# An antibody Fv against the trigger factor PPIase domain

The starting design is an antibody Fv that sits with both chains against the FKBP-type PPIase domain of *Mesomycoplasma hyopneumoniae* trigger factor. All structures and outcomes here are model predictions, not experimental measurements.

Target: GDVINFNFKGFIDDEPFDGGEGENFDLRIGSNSFIAGFEEQLVGLEIKKEADIYVTFPENYQVHTYANKKARFRVKINKIKENQPA

Starting design: VH: EVQLVQSGAEVKKPGESLKISCKGSGYIFSQSLTAWVRQMPGKGLEWMGMIILIDDDIRYSPSFQGQVTISADKSITTAYLQWSSLKASDTAMYYCARMGLVIRDALAYWGQGTLVTVSS VL: DIVMTQTPLSSPVTLGQPASISCRSSQSLVDDYGQRLLSWLQQRPGQPPRLLIYKGINRASGVPDRFSGSGAGTDFTLKISRVEAEDVGVYYCMQTLKTPYTFGGGTKVEIK

Structure prediction before any mutation:
């Protein structure tokens, strides 16, 4: 899969939460590195345009307060990098 | 801007108490996960434990359980690492780091370190 | 406790040449959701550690493209495609699958 560089900010019940944001992070599509459903919603989004995506934290999440909570992430793709073998 | 600013270097004698601090800014401290990491002189990194403030949960490495106390004061956005009786073997650099919530293992923001020297 | 073994202990590299660092864990670092709970940290001389790679393969914010992570299960690799002078330092892998979280012993990268 391709590598996407993006910014994100997460909200639970329309309130930002700590550790839910990042800037200029790379994510390889297909890596299962974010909450289930997250990377699938990044596919097809327009570069450099804000969009909302929705995920649910897993029930065994290490921070009990957020387990099973629905989160909205405001994302913006900065750059799409093609898969580049060594 | 996320920042973690630690208290200054300490020179202590065995048996003395010590409390070092890590003041966070630029994030929602009351919901944060703060870890403490030891680096003995010339050695690698050791995870000591963490405080998960939104859950009121503190988790220690078994190697440090009963040896140190991790705590925080939300009103001044400060985490603490504390010894009741220092040993010479506690001589080390101590870092605090903020753990990410979404990126579970992201220790992306580190304090500058607090050097603690314990000698007779 | 999950034991993390890094090789080599020291990696002297000619400027502009690649470097490769291995991290092996005593048990799989893939969780029930398929996530790789392994990160790579860089510690330049006299500085605190810096996150390079999260979840085994993804670059953290501000990390140059010459750094890449790979691997799954128990075997993970950090590669620097063309070593620069600023890459001198000690590199650590870290697992966050189970407490206590544990680090590898470190790999010193230096210019020869």

Numbering runs sequentially along each chain, without an antibody scheme. In CDR-H3, heavy-chain L101, V102 and I103 lie against an aromatic target patch that includes F8, F17, F25, F34 and F73. Heavy-chain R98 forms a salt bridge with target D18, and heavy-chain D55 hydrogen-bonds to target H64 and T65. Light-chain CDR-L2 follows the target strand around D26.

## 1. Heavy-chain Q31T

The calculation is indifferent to heavy-chain Q31T, so the starting sequence remains the working design. Threonine keeps the hydrogen bond to the target D18 backbone but loses that to target Y66, which appears dispensable.

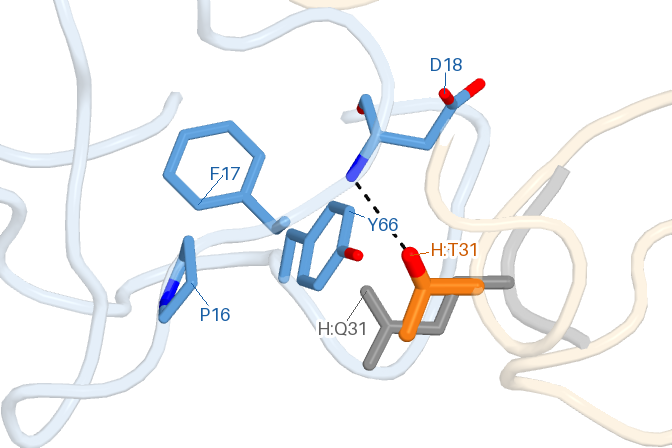
Heavy-chain Q31T, with the old side chain gray, the new one orange, and target P16, F17, D18 and Y66 blue. Only one of the repeated predictions is pictured each time, with dashes for its possible hydrogen bonds; the discussion ignores those that don't recur across predictions.

## 2. Heavy-chain S32K+R59P

Heavy-chain S32K+R59P is strongly disfavored. Lysine gains a salt bridge with target D18, but heavy-chain Y27 and I28 lose interactions with that aspartate. Proline gives up a marginal contact with target Q62 and may strain CDR-H2. Either substitution could be responsible.

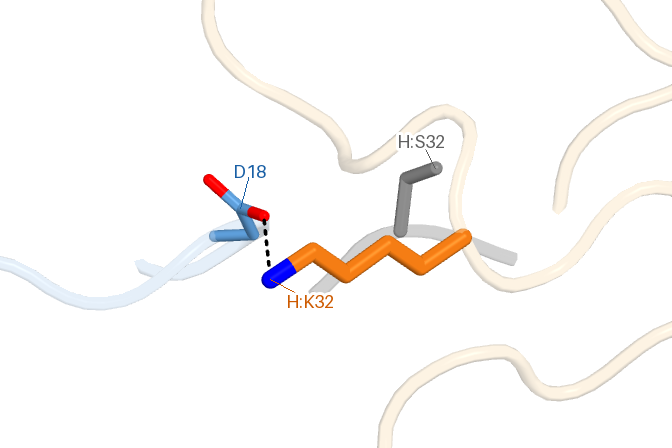
Heavy-chain S32K beside target D18.

## 3. Heavy-chain I54S + light-chain R36Y

With heavy-chain I54S + light-chain R36Y, the model finds binding less likely. Serine stays against target T65 but lacks isoleucine's contact with target Y66, while tyrosine loses arginine's hydrogen bond to the target S31 backbone.

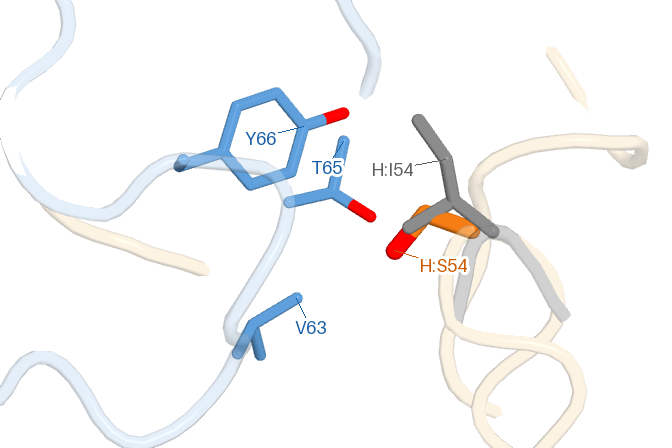
Heavy-chain I54S with target V63, T65 and Y66.

## 4. Heavy-chain D55N + light-chain R59Y

The calculation strongly disfavors heavy-chain D55N + light-chain R59Y. It cannot place the variant reliably, so the new contacts are unknown. The substitutions remove a carboxylate bonded to target H64 and T65 and an arginine paired with target D26.

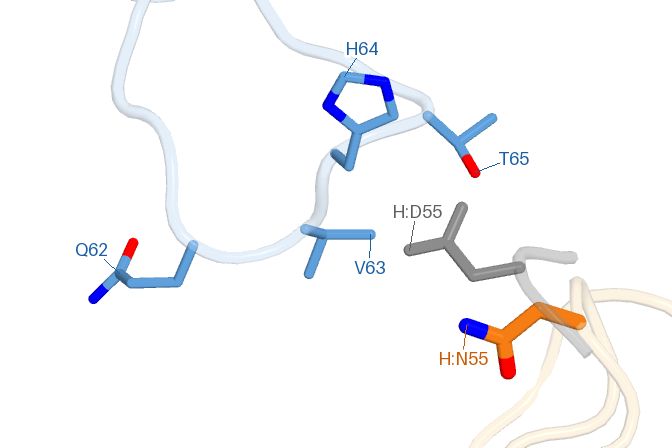
Heavy-chain D55N with target Q62, V63, H64 and T65.

## 5. Heavy-chain I28N+S32K+I52Y

Heavy-chain I28N+S32K+I52Y is much less likely to bind, by the model. The original isoleucines meet target F17, D18 and V63, but no dependable arrangement emerges to show what their replacements or the lysine do.

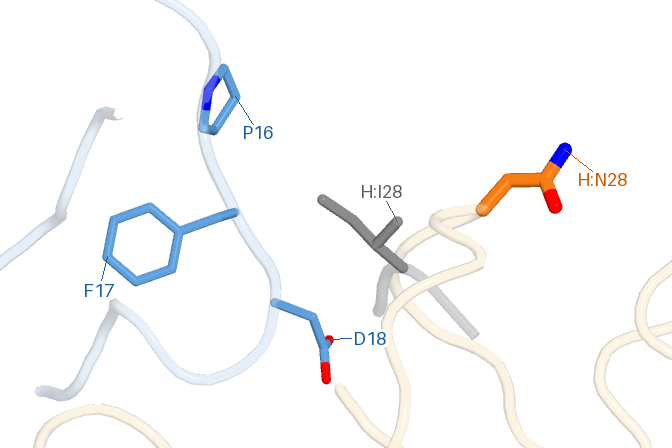
Heavy-chain I28N, overlaid on the earlier design's pose, with target P16, F17 and D18.

## 6. Heavy-chain R104F

Heavy-chain R104F is favored by the calculation and enters the working design. Arginine rests against target Q62, whereas phenylalanine finds no consistent partner, so the contacts do not explain the gain. Removing a charge beside the hydrophobic CDR-H3 tip may help.

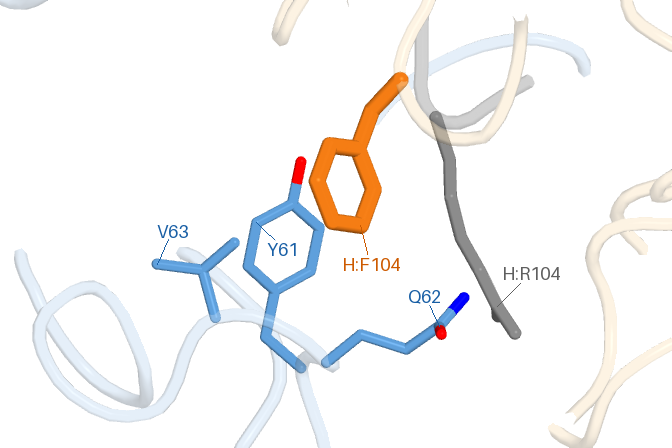
Heavy-chain R104F with target Y61, Q62 and V63.

## 7. Heavy-chain D55E+G100L

The model finds heavy-chain D55E+G100L more likely to bind, and both substitutions are carried forward. Glutamate preserves the hydrogen bonds to target H64 and T65, while leucine, like glycine, only grazes target G19. Neither can be credited alone. In the resulting design, heavy-chain F104 lies against target F8, F25 and F34.

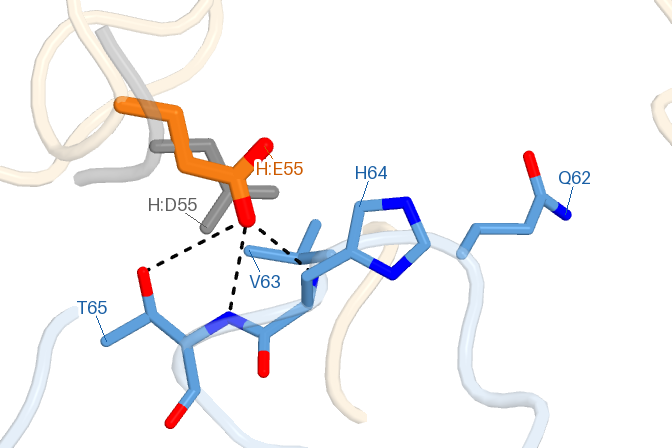
Heavy-chain D55E with target Q62, V63, H64 and T65.

## 8. Heavy-chain M99Q

Heavy-chain M99Q leaves predicted binding essentially unchanged and is not retained. Methionine has no persistent target contact and glutamine merely brushes target Q62, consistent with a peripheral CDR-H3 position.

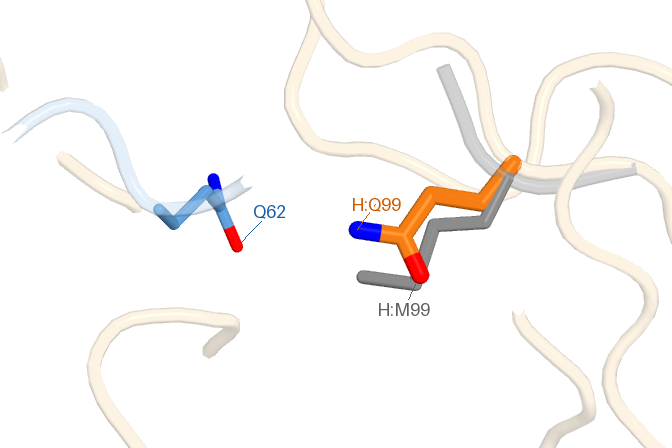
Heavy-chain M99Q near target Q62.

## 9. Heavy-chain I103D+D105L

The calculation disfavors heavy-chain I103D+D105L. Isoleucine sits among target F8, F34 and F73, and aspartate abandons these contacts, plausibly because burying a charge there is costly. Leucine's closer contact with target Q62 does not appear to compensate.

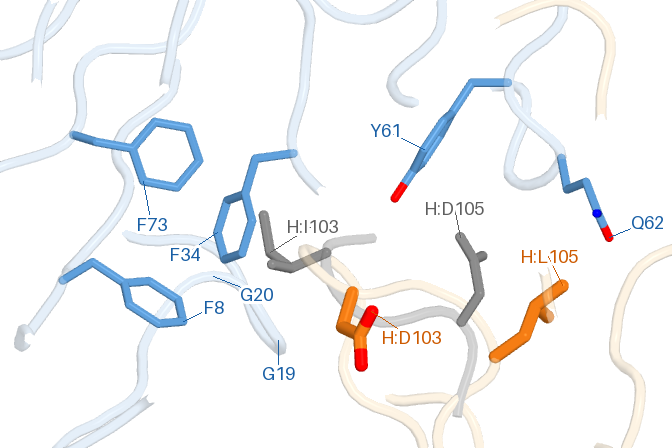
Heavy-chain I103D+D105L with target F8, F34, Q62 and F73.

## 10. Heavy-chain E55D+F104H

Predicted binding becomes much less likely with heavy-chain E55D+F104H. Aspartate retains the hydrogen bonds to target H64 and T65, but histidine loses target F8 and F34, keeping F25. Reduced hydrophobic contact is a plausible cause, although the reversion may contribute.

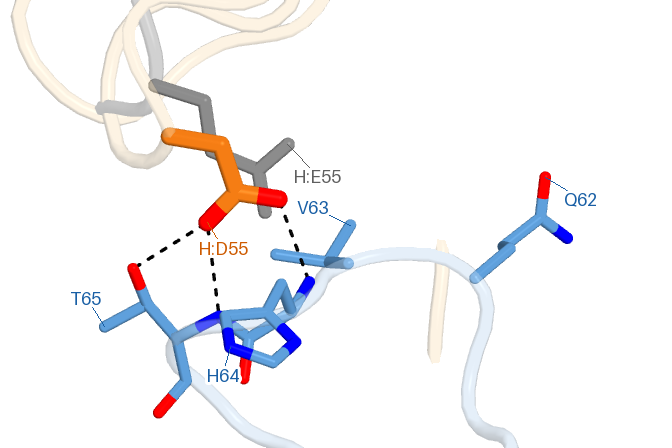
Heavy-chain E55D with target Q62, V63, H64 and T65.

## 11. Heavy-chain R98Y + light-chain N58R+L97H

Heavy-chain R98Y + light-chain N58R+L97H is strongly disfavored. Tyrosine replaces the salt bridge to target D18 with a hydrogen bond. The new arginine bonds to target D26 instead of R28 and S33, and histidine scarcely reaches target Q62. Either altered polar site could account for the loss.

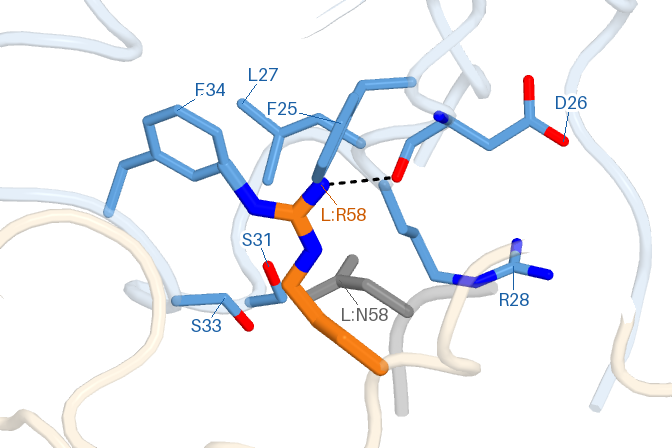
Light-chain N58R with target F25, D26, L27, R28 and S33.

## 12. Heavy-chain S32K+V102Y + light-chain Y33T

By the model, heavy-chain S32K+V102Y + light-chain Y33T is far less likely to bind. The new tyrosine exchanges target F17 and Y66 for neighbors including I35 and F73, and threonine loses target N60. Lysine hardly engages target D18, while heavy-chain I28 loses its hold on that loop.

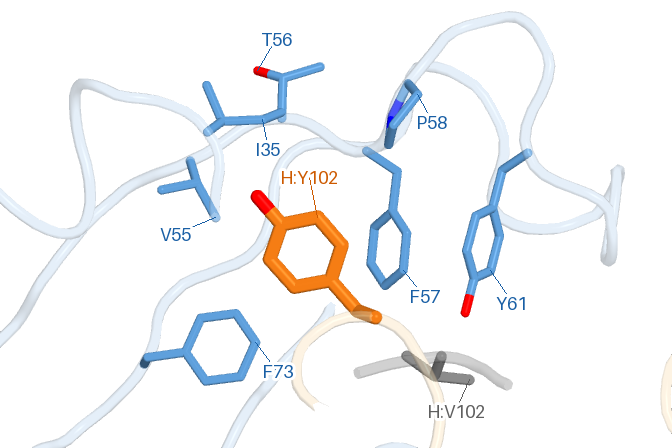
Heavy-chain V102Y with target I35, V55, F57, P58 and F73.

## 13. Heavy-chain L101Y+V102M

Heavy-chain L101Y+V102M is disfavored by the calculation. Tyrosine adds contact with target Y66 but loses the backbone hydrogen bond to target Y61, while methionine extends to target I35. The pair may be too bulky for the CDR-H3 tip.

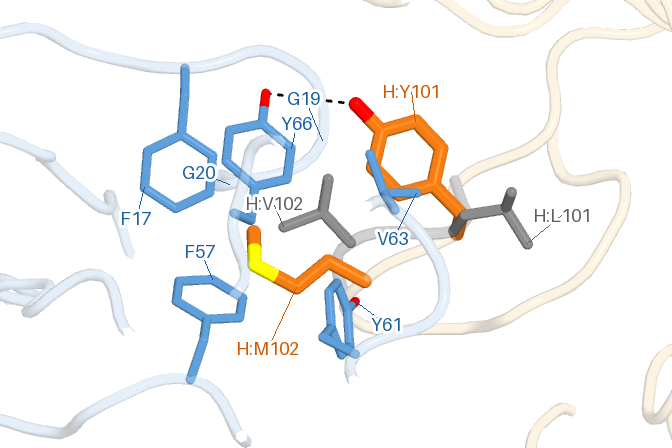
Heavy-chain L101Y+V102M with target F17, F57, Y61, V63 and Y66.

## 14. Heavy-chain S32R+E55Y+I103D

The calculation heavily disfavors heavy-chain S32R+E55Y+I103D and yields no trustworthy placement. Losing both the carboxylate at target H64 and T65 and the isoleucine at the aromatic patch may be responsible, as may the added arginine in CDR-H1.

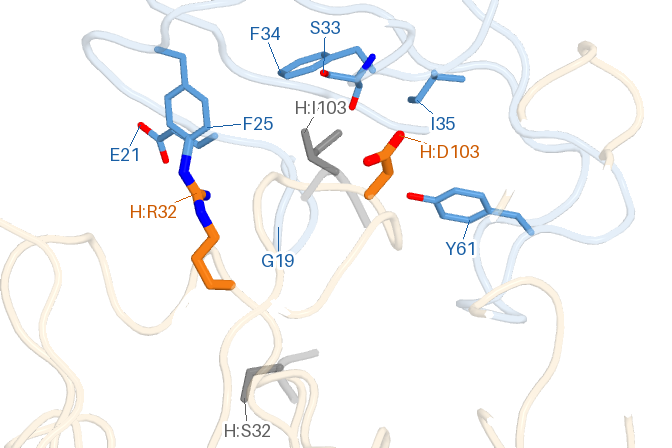
Heavy-chain S32R+I103D with target G19, F25, F34 and Y61.

## 15. Heavy-chain L101V + light-chain L37F+Y101F

Heavy-chain L101V + light-chain L37F+Y101F is favored, and all three substitutions join the working design. Valine keeps leucine's contacts, adds target F17, G19 and Y66, and pairs its backbone with that of target G19. Neither phenylalanine engages the target appreciably. A better-seated CDR-H3 is plausible, but the individual contributions are not separable.

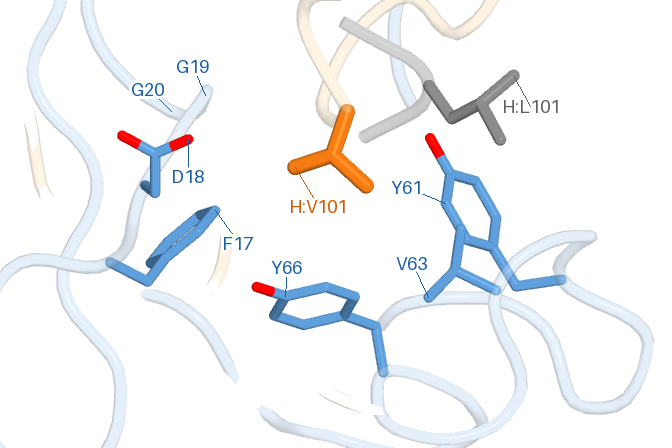
Heavy-chain L101V with target F17, G19, Y61, V63 and Y66.

## 16. Heavy-chain E55L

Heavy-chain E55L alone makes binding much less likely, by the model. Leucine cannot reproduce glutamate's hydrogen bonds to target H64 and T65. These residues begin a helix, where exposed backbone amides probably suit a carboxylate.

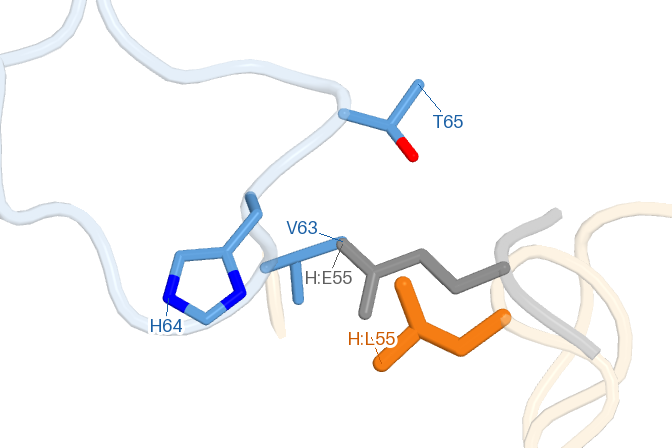
Heavy-chain E55L with target V63, H64 and T65.

## 17. Light-chain N58S

The calculation disfavors light-chain N58S. Serine keeps the hydrogen bonds to target R28 and S33 and also bonds to S31, but no longer lies against target L27. Asparagine's fit seems to matter more than the added bond.

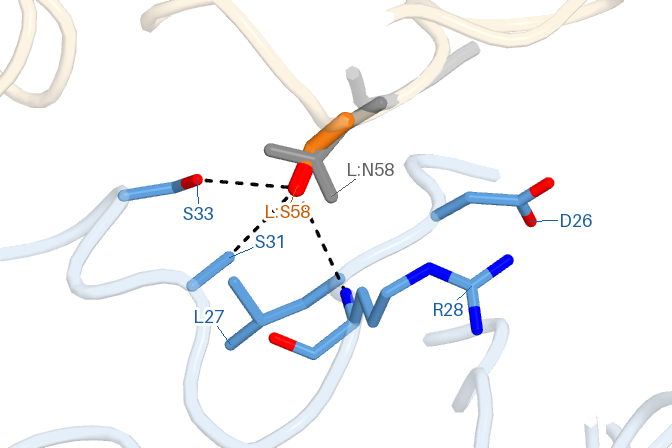
Light-chain N58S with target L27, R28, S31 and S33.

## 18. Heavy-chain I54T + light-chain Y33W+R36Y

Heavy-chain I54T + light-chain Y33W+R36Y is strongly disfavored. Tryptophan gains contacts with target N32 and N60, but threonine loses target Y66 and the new tyrosine loses the bond to target S31, echoing step 3.

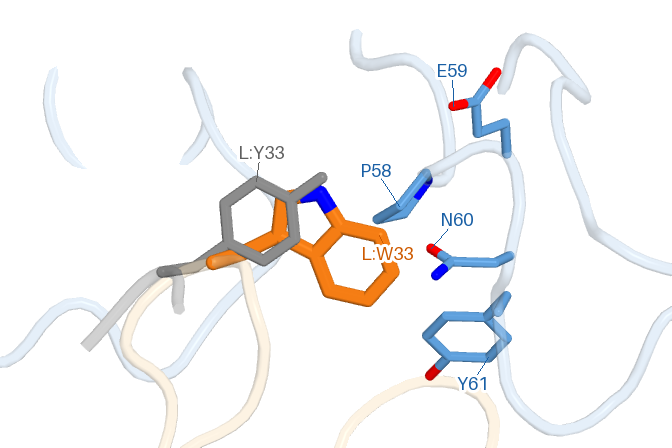
Light-chain Y33W with target P58, E59, N60 and Y61.

## The final design and what the target wants

The best design, from step 15, carries heavy-chain D55E+G100L+L101V+R104F and light-chain L37F+Y101F. By the model, it is far more likely to bind than the starting design, and its interface is predicted with confidence.

Final design: VH: EVQLVQSGAEVKKPGESLKISCKGSGYIFSQSLTAWVRQMPGKGLEWMGMIILIEDDIRYSPSFQGQVTISADKSITTAYLQWSSLKASDTAMYYCARMLVVIFDALAYWGQGTLVTVSS VL: DIVMTQTPLSSPVTLGQPASISCRSSQSLVDDYGQRFLSWLQQRPGQPPRLLIYKGINRASGVPDRFSGSGAGTDFTLKISRVEAEDVGVYYCMQTLKTPFTFGGGTKVEIK

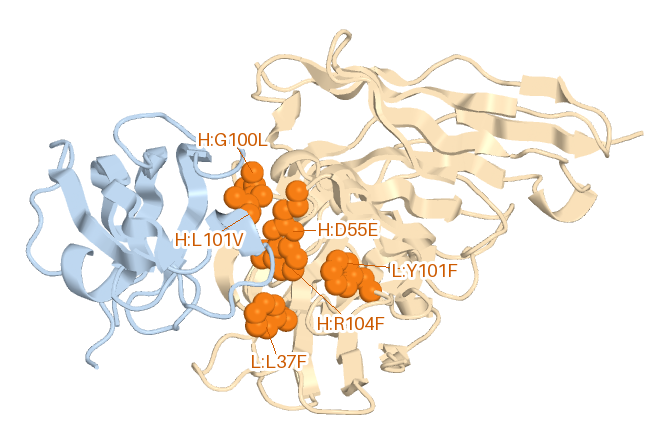
The final complex, with the target pale blue, the binder pale orange and side chains differing from the start as orange spheres.

The predictions favor a hydrophobic CDR-H3 against the target's aromatic patch: heavy-chain L100, compact V101 and V102, then I103 and F104. The loop's partners shift between designs, with heavy-chain F104 ending beside target Q62 and V63, so its character is a safer guide than any single contact.

Around this core, they favor a carboxylate at heavy-chain 55 for target H64 and T65, and asparagine at light-chain 58 for target L27, R28 and S33, both supported by single substitutions. Combined substitutions suggest, less firmly, keeping heavy-chain I54 against target Y66, heavy-chain R98 at target D18, and light-chain R36 and R59 at target S31 and D26.

The calculation disfavors leucine at heavy-chain 55 and serine at light-chain 58. It also disfavors designs with a long basic residue at heavy-chain 32, tyrosine at heavy-chain 101 or 102, or aspartate at heavy-chain 103, although these appear only alongside other substitutions.